# Shaping a helical minibinder against an elicitin

The starting design is a 65-residue minibinder that lays its second and third helices against an elicitin from the Peronosporaceae. Every structure here is a computer model, and every binding outcome is a prediction drawn from such models, not a measurement.

Target sequence: MKTFAYAAAAAVACLATQTAAYDETTVCPSSETAKLLALAADPYLSSCQTASGYTFVPPSAYPTEAQVLLMCLTSDCYSLISDLLALDPSDCVIDFGTVKINVLELADSFLPNCTALGFSA

Starting design: SEKKEKFEELRKKIKKIKDEDIREELQKILDKLEKLVEKNGDEGDEWLEPIFDFFEDFIEKQINN

Backbone model:
């Protein structure tokens, strides 16, 4: 049983290195929340939030498709997401009370979402 | 003025955080944010209110832990 479970987990882990699977349950340590606070000082934040209507700091939800579309049209949103990825967010969720947000998932999904909407960012 | 007073209040609260790594990181972030706000002048004032609230909530959680 233990050997089978580890072998199955190892096989899935080897295959999972090819896919983006995000942790939706593990709560991040406080240091990860500090990374999101660091984004508050990012020069692209205000313009991206204004253009898209999405609030990154602090978020109350994942962005809607309409908000993602507006971000894809906004060059400052690309710069903001690049800066967010540079903060090296971990694969865990920050619990904001009304919602749990995996910041790595949020940041990683941006370019694929834009491609799916027809943008060549 | 009013923003300057808010930054000073946050800096005083941050000094109460016992975790040195978190305290130092927040001090750096707040310094960077204040420089950005000074550079932009009055632009973006409405976006700052929830950010200040987020800072204050996070700091209070760190102090109480």
């Amino acid at each position: 049983m233990k050997t089978f479970a580890y072998a199955a987990a190892a096989a899935v882990a080897c295959l999972a290195t090819q896919t983006a699977a995000y942790d939706e349950t593990t709560v991040c340590p406080s240091s990860e929340t500090a990374k999101l606070l660091a984004l508050a000082a990012d020069p692209y934040l205000s313009s991206c939030q204004t253009a898209s209507g999405y609030t990154f700091v602090p978020p109350s939800a994942y962005p809607t498709e309409a908000q993602v579309l507006l971000m894809c049209l906004t060059s400052d949103c690309y710069s903001l997401i690049s800066d967010l990825l540079a903060l090296d967010p971990s694969d865990c969720v920050i619990d904001f009370g009304t919602v749990k947000i995996n910041v790595l998932e949020l940041a990683d999904s941006f370019l694929p979402n834009c491609t799916a909407l027809g943008f060549s960012a | 003025s009013e923003k300057k007073e808010k930054f000073e209040e946050l800096r005083k609260k941050i000094k109460k955080i016992k975790d040195e790594d978190i305290r130092e990181e927040l001090q750096k972030i707040l310094d960077k944010l204040e420089k950005l706000v000074e550079k932009n002048g009055d632009e973006g004032d409405e976006w700052l209110e929830p950010i200040f609230d987020f800072f204050e909530d996070f700091i209070e959680k760190q102090i109480n832990n």

Binder helix 2 runs along target Leu37, Ala38, Ala41 and Pro43. On helix 3, binder Phe54 sits among mostly nonpolar target side chains, while Trp47 and Gln62 reach target Ser46 and Ser30 at opposite ends of the site. Each round makes substitutions in the binder's parent sequence, the best design so far, and is judged against it.

## Where helices 2 and 3 meet the target

Round 1. Binder Lys32 rests on target Ala41. What does Lys32Met do?

Result: Predicted affinity falls sharply, and the binder has no reliable placement. The lysine's charge may matter, though an alanine contact does not explain why.

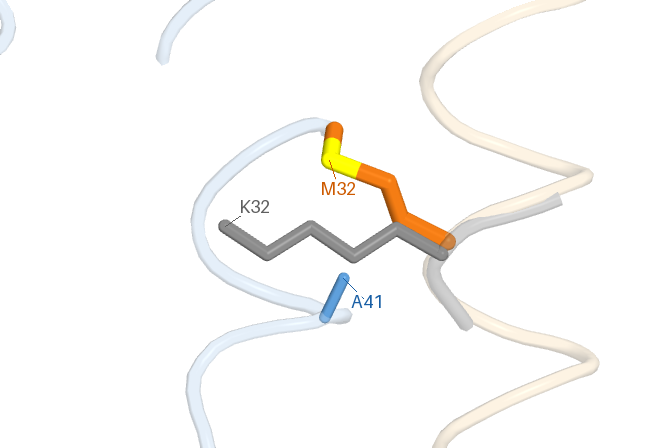
Lys32Met beside target Ala41, with the old side chain in gray, the new in orange and the target in blue. Each close-up shows one of several predicted models, with close polar atoms joined by dashes; the text goes by what most predictions agree on, which may be fewer bonds.

Round 2. Binder Glu25 has no lasting target contact, while Phe58 lies against target Ser30, Thr33 and Leu37. How does Glu25Phe/Phe58Asn fare?

Result: It is far less likely to bind, by the model, and finds no convincing fit. Losing the ring at 58 is a plausible cause, but neither substitution is isolated.

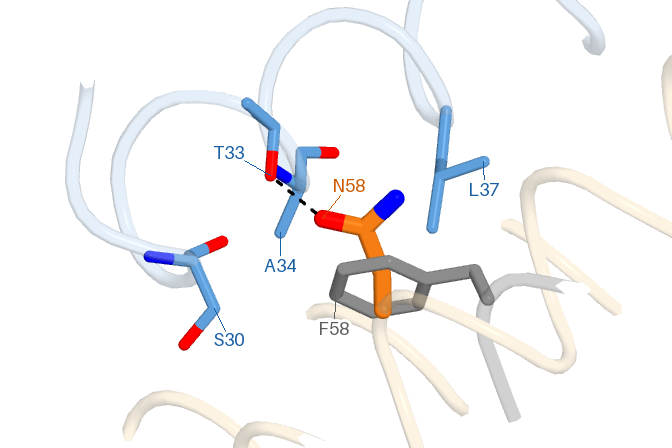
Phe58Asn with target Ser30, Thr33, Ala34 and Leu37.

Round 3. Binder Leu33 touches target Ala41, and Trp47 touches target Ser46. What follows from Leu33Ala/Trp47Glu?

Result: The pair is predicted to destabilize the complex greatly, leaving its arrangement uncertain. Shrinking both side chains may remove too much nonpolar surface.

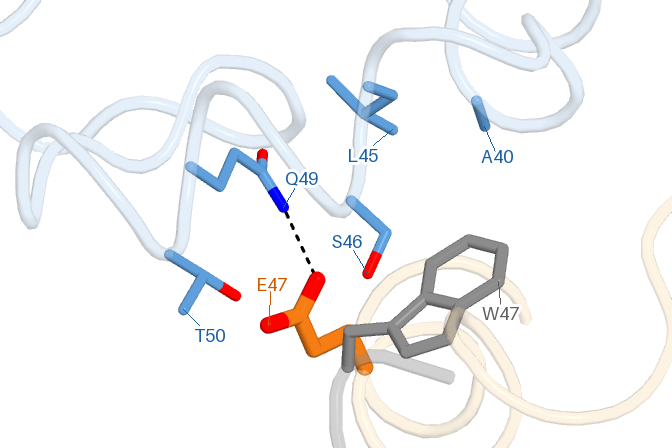
Trp47Glu near target Ser46, Gln49 and Thr50.

Round 4. Binder Leu26 grazes target Leu37, and binder Phe55 presses against it. What about Leu26Glu/Phe55Met?

Result: The variant is inferior by the score, although both contacts persist. A charged or more flexible neighbour may suit that leucine less well.

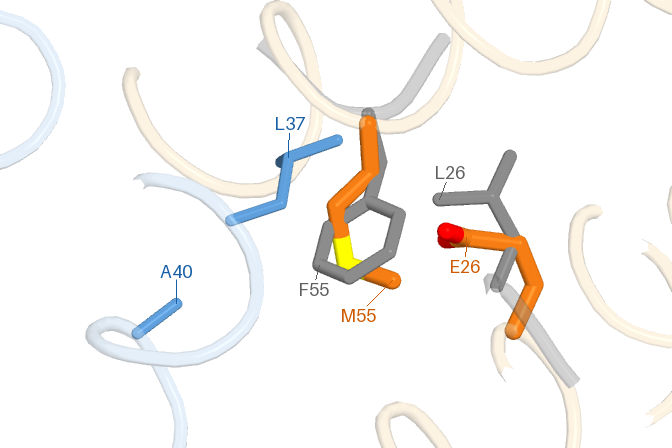
Phe55Met and Leu26Glu with target Leu37 and Ala40.

Round 5. Binder Pro50 only brushes target Pro58. What does Pro50Val change?

Result: Predicted affinity rises, and Val50 enters the parent sequence. It lightly touches target Thr55, Val57 and Pro58, while binder Trp47 gains packing against target Gln49 and Thr50 and a hydrogen bond to the latter. Proline lacks the backbone NH that helices use, so replacing it may let helix 3 sit better.

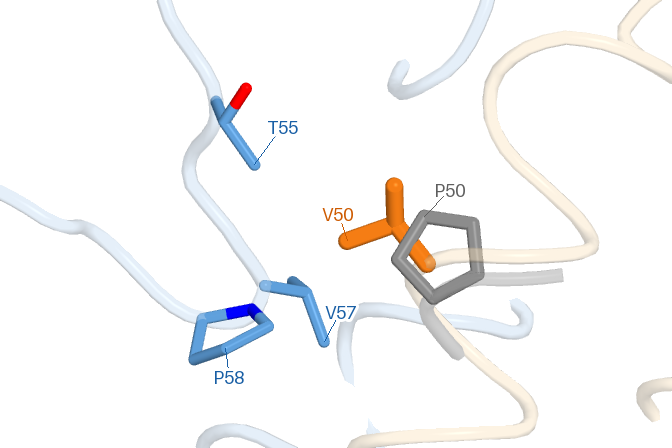
Pro50Val facing target Thr55, Val57 and Pro58.

Round 6. Binder Val50 skims that target loop, Ile51 meets target Ala40, and Phe58 covers target Ser30, Thr33 and Leu37. How does Val50Ala/Ile51Val/Phe58Tyr compare?

Result: Predicted affinity falls. Ala50 settles on target Pro58 and Tyr58 adds a hydrogen bond to the target's Ser30 backbone, but Val51 makes only glancing contacts. Binder Trp47 also shifts from target Thr50 to Leu45 and the Val57 backbone. Looser packing may outweigh the new bonds.

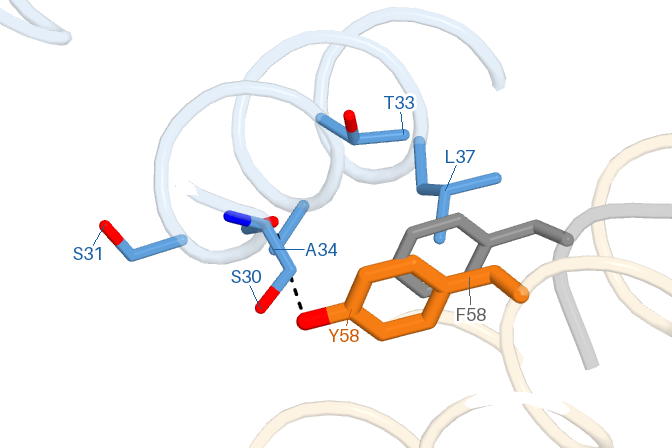
Phe58Tyr with target Ser30, Thr33 and Leu37.

Round 7. Binder Lys32 leans on target Ala41, and Glu43, in a loop, has no steady partner. What comes of Lys32Arg/Glu43His?

Result: By the score, it is far inferior. Arg32 keeps the alanine contact and His43 finds no partner, while binder Trp47 loses its hold on target Thr50. These small shifts hardly explain so large a drop.

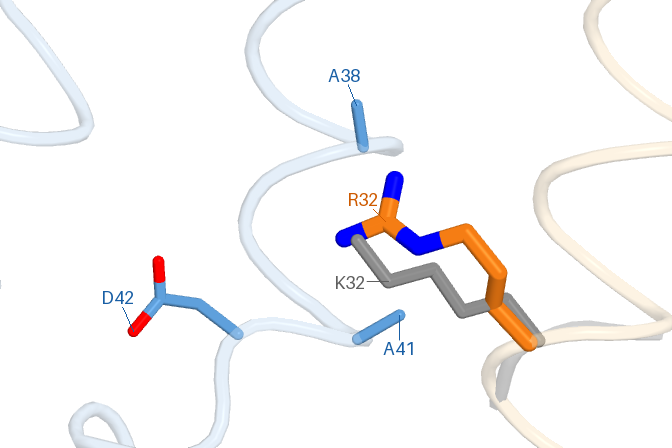
Lys32Arg near target Ala38, Ala41 and Asp42.

## The central nonpolar patch and its borders

Round 8. Binder Phe54 nestles among target Thr33, Leu36, Leu37, Val57, Pro58 and Phe96. What happens with Phe54His?

Result: Modelled binding becomes much less likely, with no dependable docking. The smaller, polar ring probably matches this greasy pocket poorly.

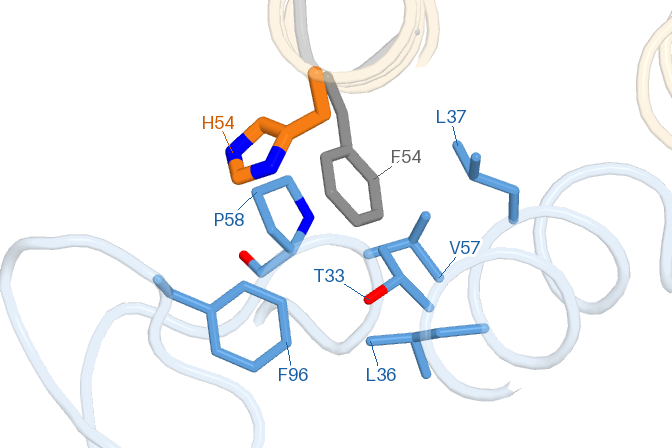
Phe54His, overlaid on the parent's pose, among target Leu36, Leu37, Val57 and Phe96.

Round 9. Binder Phe58 spans target Ser30, Thr33 and Leu37. What is the effect of Phe58Gln?

Result: Predicted affinity drops steeply, and no clear binding mode emerges. A flexible amide apparently cannot replace the ring's broad nonpolar face.

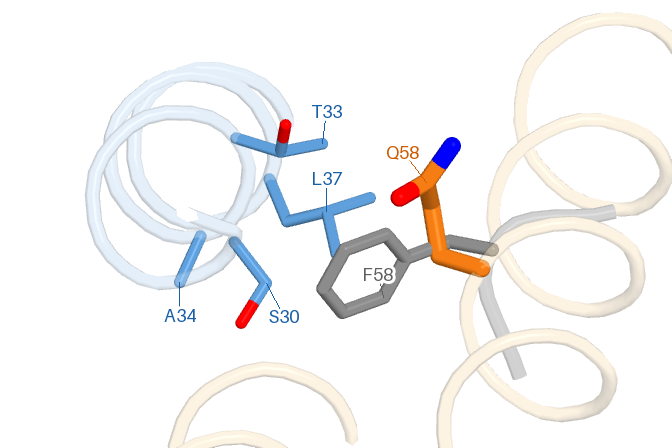
Phe58Gln beside target Ser30, Thr33, Ala34 and Leu37.

Round 10. Binder Leu33 contacts target Ala41, and Gln62 hydrogen-bonds to target Ser30. Where does Leu33His/Gln62Met lead?

Result: Predicted affinity is about level, and the parent sequence stays. His33 lies on target Ala40, which trades binder Ile51 for Phe55, and Met62 touches target Ser30 without the hydrogen bond. Both positions seem tolerant, unless their effects cancel.

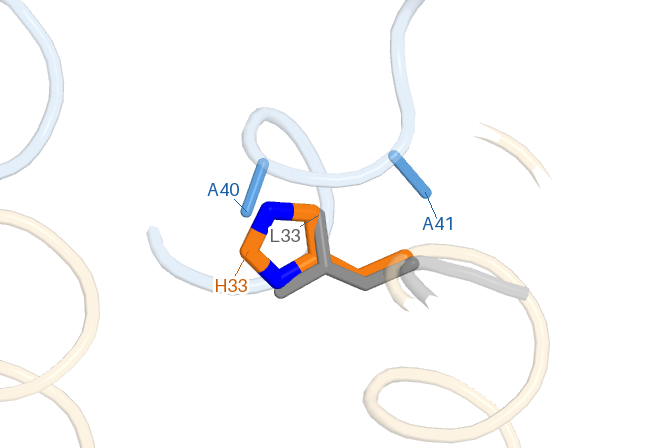
Leu33His with target Ala40 and Ala41.

Round 11. Binder Ile29 sits on target Leu37 and Ala38, and Phe54 fills the pocket beside target Phe96. How does Ile29Val/Phe54Leu perform?

Result: Strong destabilization of the complex is predicted, and the binder's position is unresolved. Both replacements are nonpolar but smaller, so they may leave gaps.

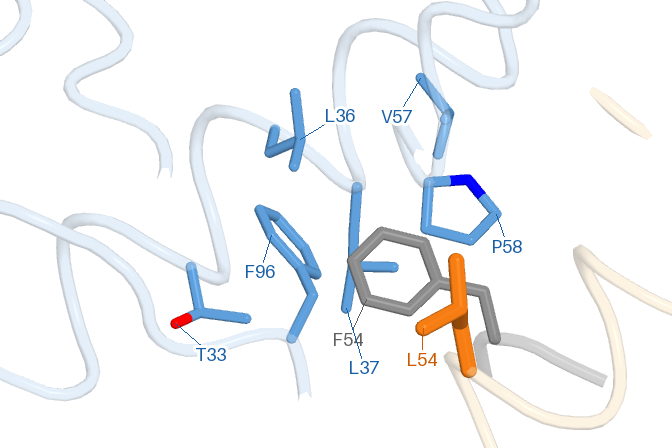
Phe54Leu among target Leu36, Leu37, Val57 and Phe96.

Round 12. Starting from those same contacts, what does Ile29Tyr/Phe54Trp do?

Result: This variant is far inferior by the score and yields no trustworthy arrangement. Larger side chains may crowd the site, although either could be responsible.

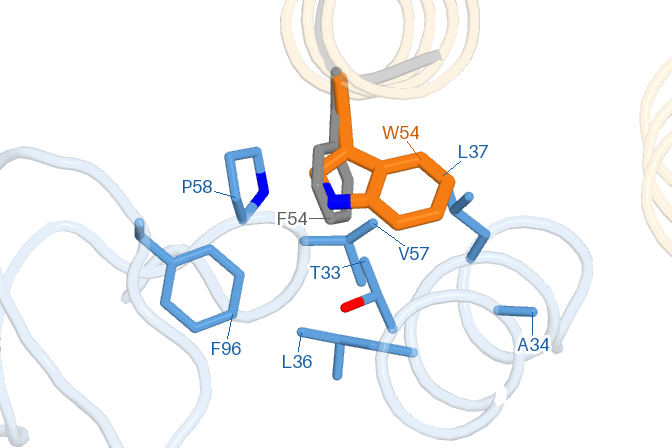
Phe54Trp, overlaid on the parent's pose, with target Thr33, Leu37, Val57 and Phe96.

## Around target Ala40 and Ser46

Round 13. Binder Glu43 has no regular contact, Trp47 engages target Gln49 and Thr50, and Gln62 hydrogen-bonds to target Ser30. What about Glu43His/Trp47Glu/Gln62Glu?

Result: The trio is predicted to stabilize the complex and is carried forward. His43 hydrogen-bonds to the target's Ala40 backbone and touches its Ser46. Glu47 hydrogen-bonds to target Ser46 and Gln49, and Glu62 keeps the Ser30 bond. Polar partners plausibly suit these edges. Trp47Glu and Glu43His each appeared in a poor variant earlier, so context seems to matter.

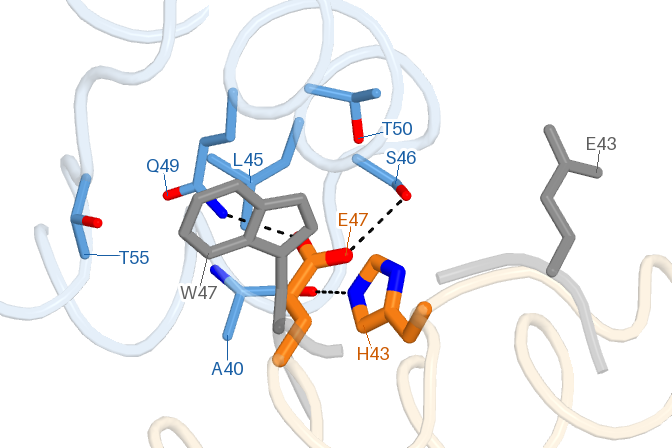
Trp47Glu and Glu43His with target Ala40, Ser46 and Gln49.

Round 14. Binder Leu36 touches target Ala41 and Pro43, Ile51 meets target Ala40, and Phe55 meets target Leu37. How does Leu36Lys/Ile51Leu/Phe55Tyr fare?

Result: It is less likely to bind, by the model. Yet Lys36 hydrogen-bonds to the target backbone at Ala40 and Asp42, Tyr55 does so at Leu37, and Leu51 reaches target Val57. Burying a hydroxyl or reshaping position 51 may cost more than these contacts return.

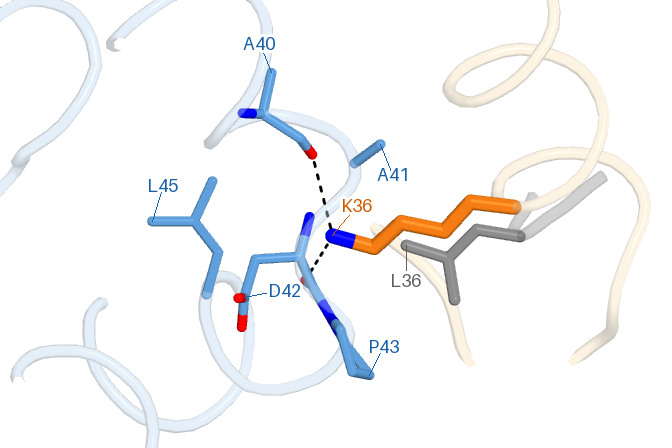
Leu36Lys beside target Ala40, Ala41, Asp42 and Pro43.

Round 15. Binder Lys39 makes no sustained target contact. What does the charge reversal Lys39Glu do?

Result: Predicted affinity is essentially unchanged, and the substitution is not kept. Glu39 also lacks a partner, which probably explains the indifference.

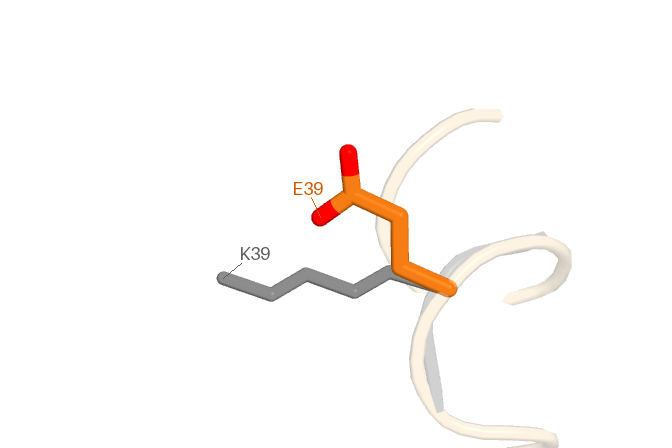
Lys39Glu, with no target residue near enough to draw.

Round 16. Binder Lys13, on helix 1, is outside the interface, while binder Leu36 rests on target Ala41 and Pro43. What follows from Lys13Leu/Leu36Lys?

Result: Predicted affinity rises, and both substitutions are kept. Lys36 again bonds to the target backbone at Ala40 and Asp42, and binder Leu33 gains target Ala40, as it also does in round 14. Lysine's amine suits backbone carbonyls and is the likelier cause, though Leu13, still off the interface, could help indirectly.

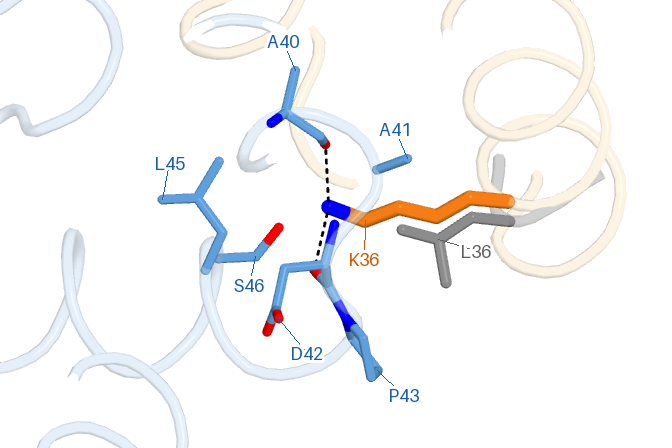
Leu36Lys with target Ala40, Ala41, Asp42 and Ser46.

## The whole interface

The best design comes from round 16 and carries Lys13Leu/Leu36Lys/Glu43His/Trp47Glu/Pro50Val/Gln62Glu. Its predicted affinity is far above that of the start, and its interface is modelled with confidence.

Final design: SEKKEKFEELRKLIKKIKDEDIREELQKILDKLEKKVEKNGDHGDEELEVIFDFFEDFIEKEINN

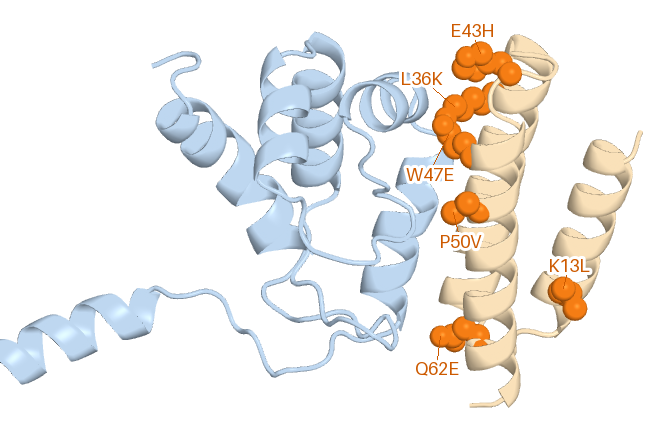
The final complex, with the target pale blue, the binder pale orange and side chains that differ from the start as orange spheres.

What does this target want from a binder? The predictions favor a closely fitted nonpolar centre: binder Phe54 in the pocket, with Ile29, Phe55 and Phe58 around target Leu37, and Leu33 and Ile51 on target Ala40. At the edges they favor hydrogen bonds, from binder Lys36 to the target backbone and from Glu47 and Glu62 to target Ser46 and Ser30, although none of these three is tested alone. Within helix 3, they prefer valine to proline at position 50.

They disfavor histidine at binder position 54, glutamine at 58, methionine at 32, and shrinking or enlarging 29 and 54 together. Variants with tyrosine at 55 or 58 also fare worse despite added hydrogen bonds, which suggests keeping the centre nonpolar and placing polar contacts around it.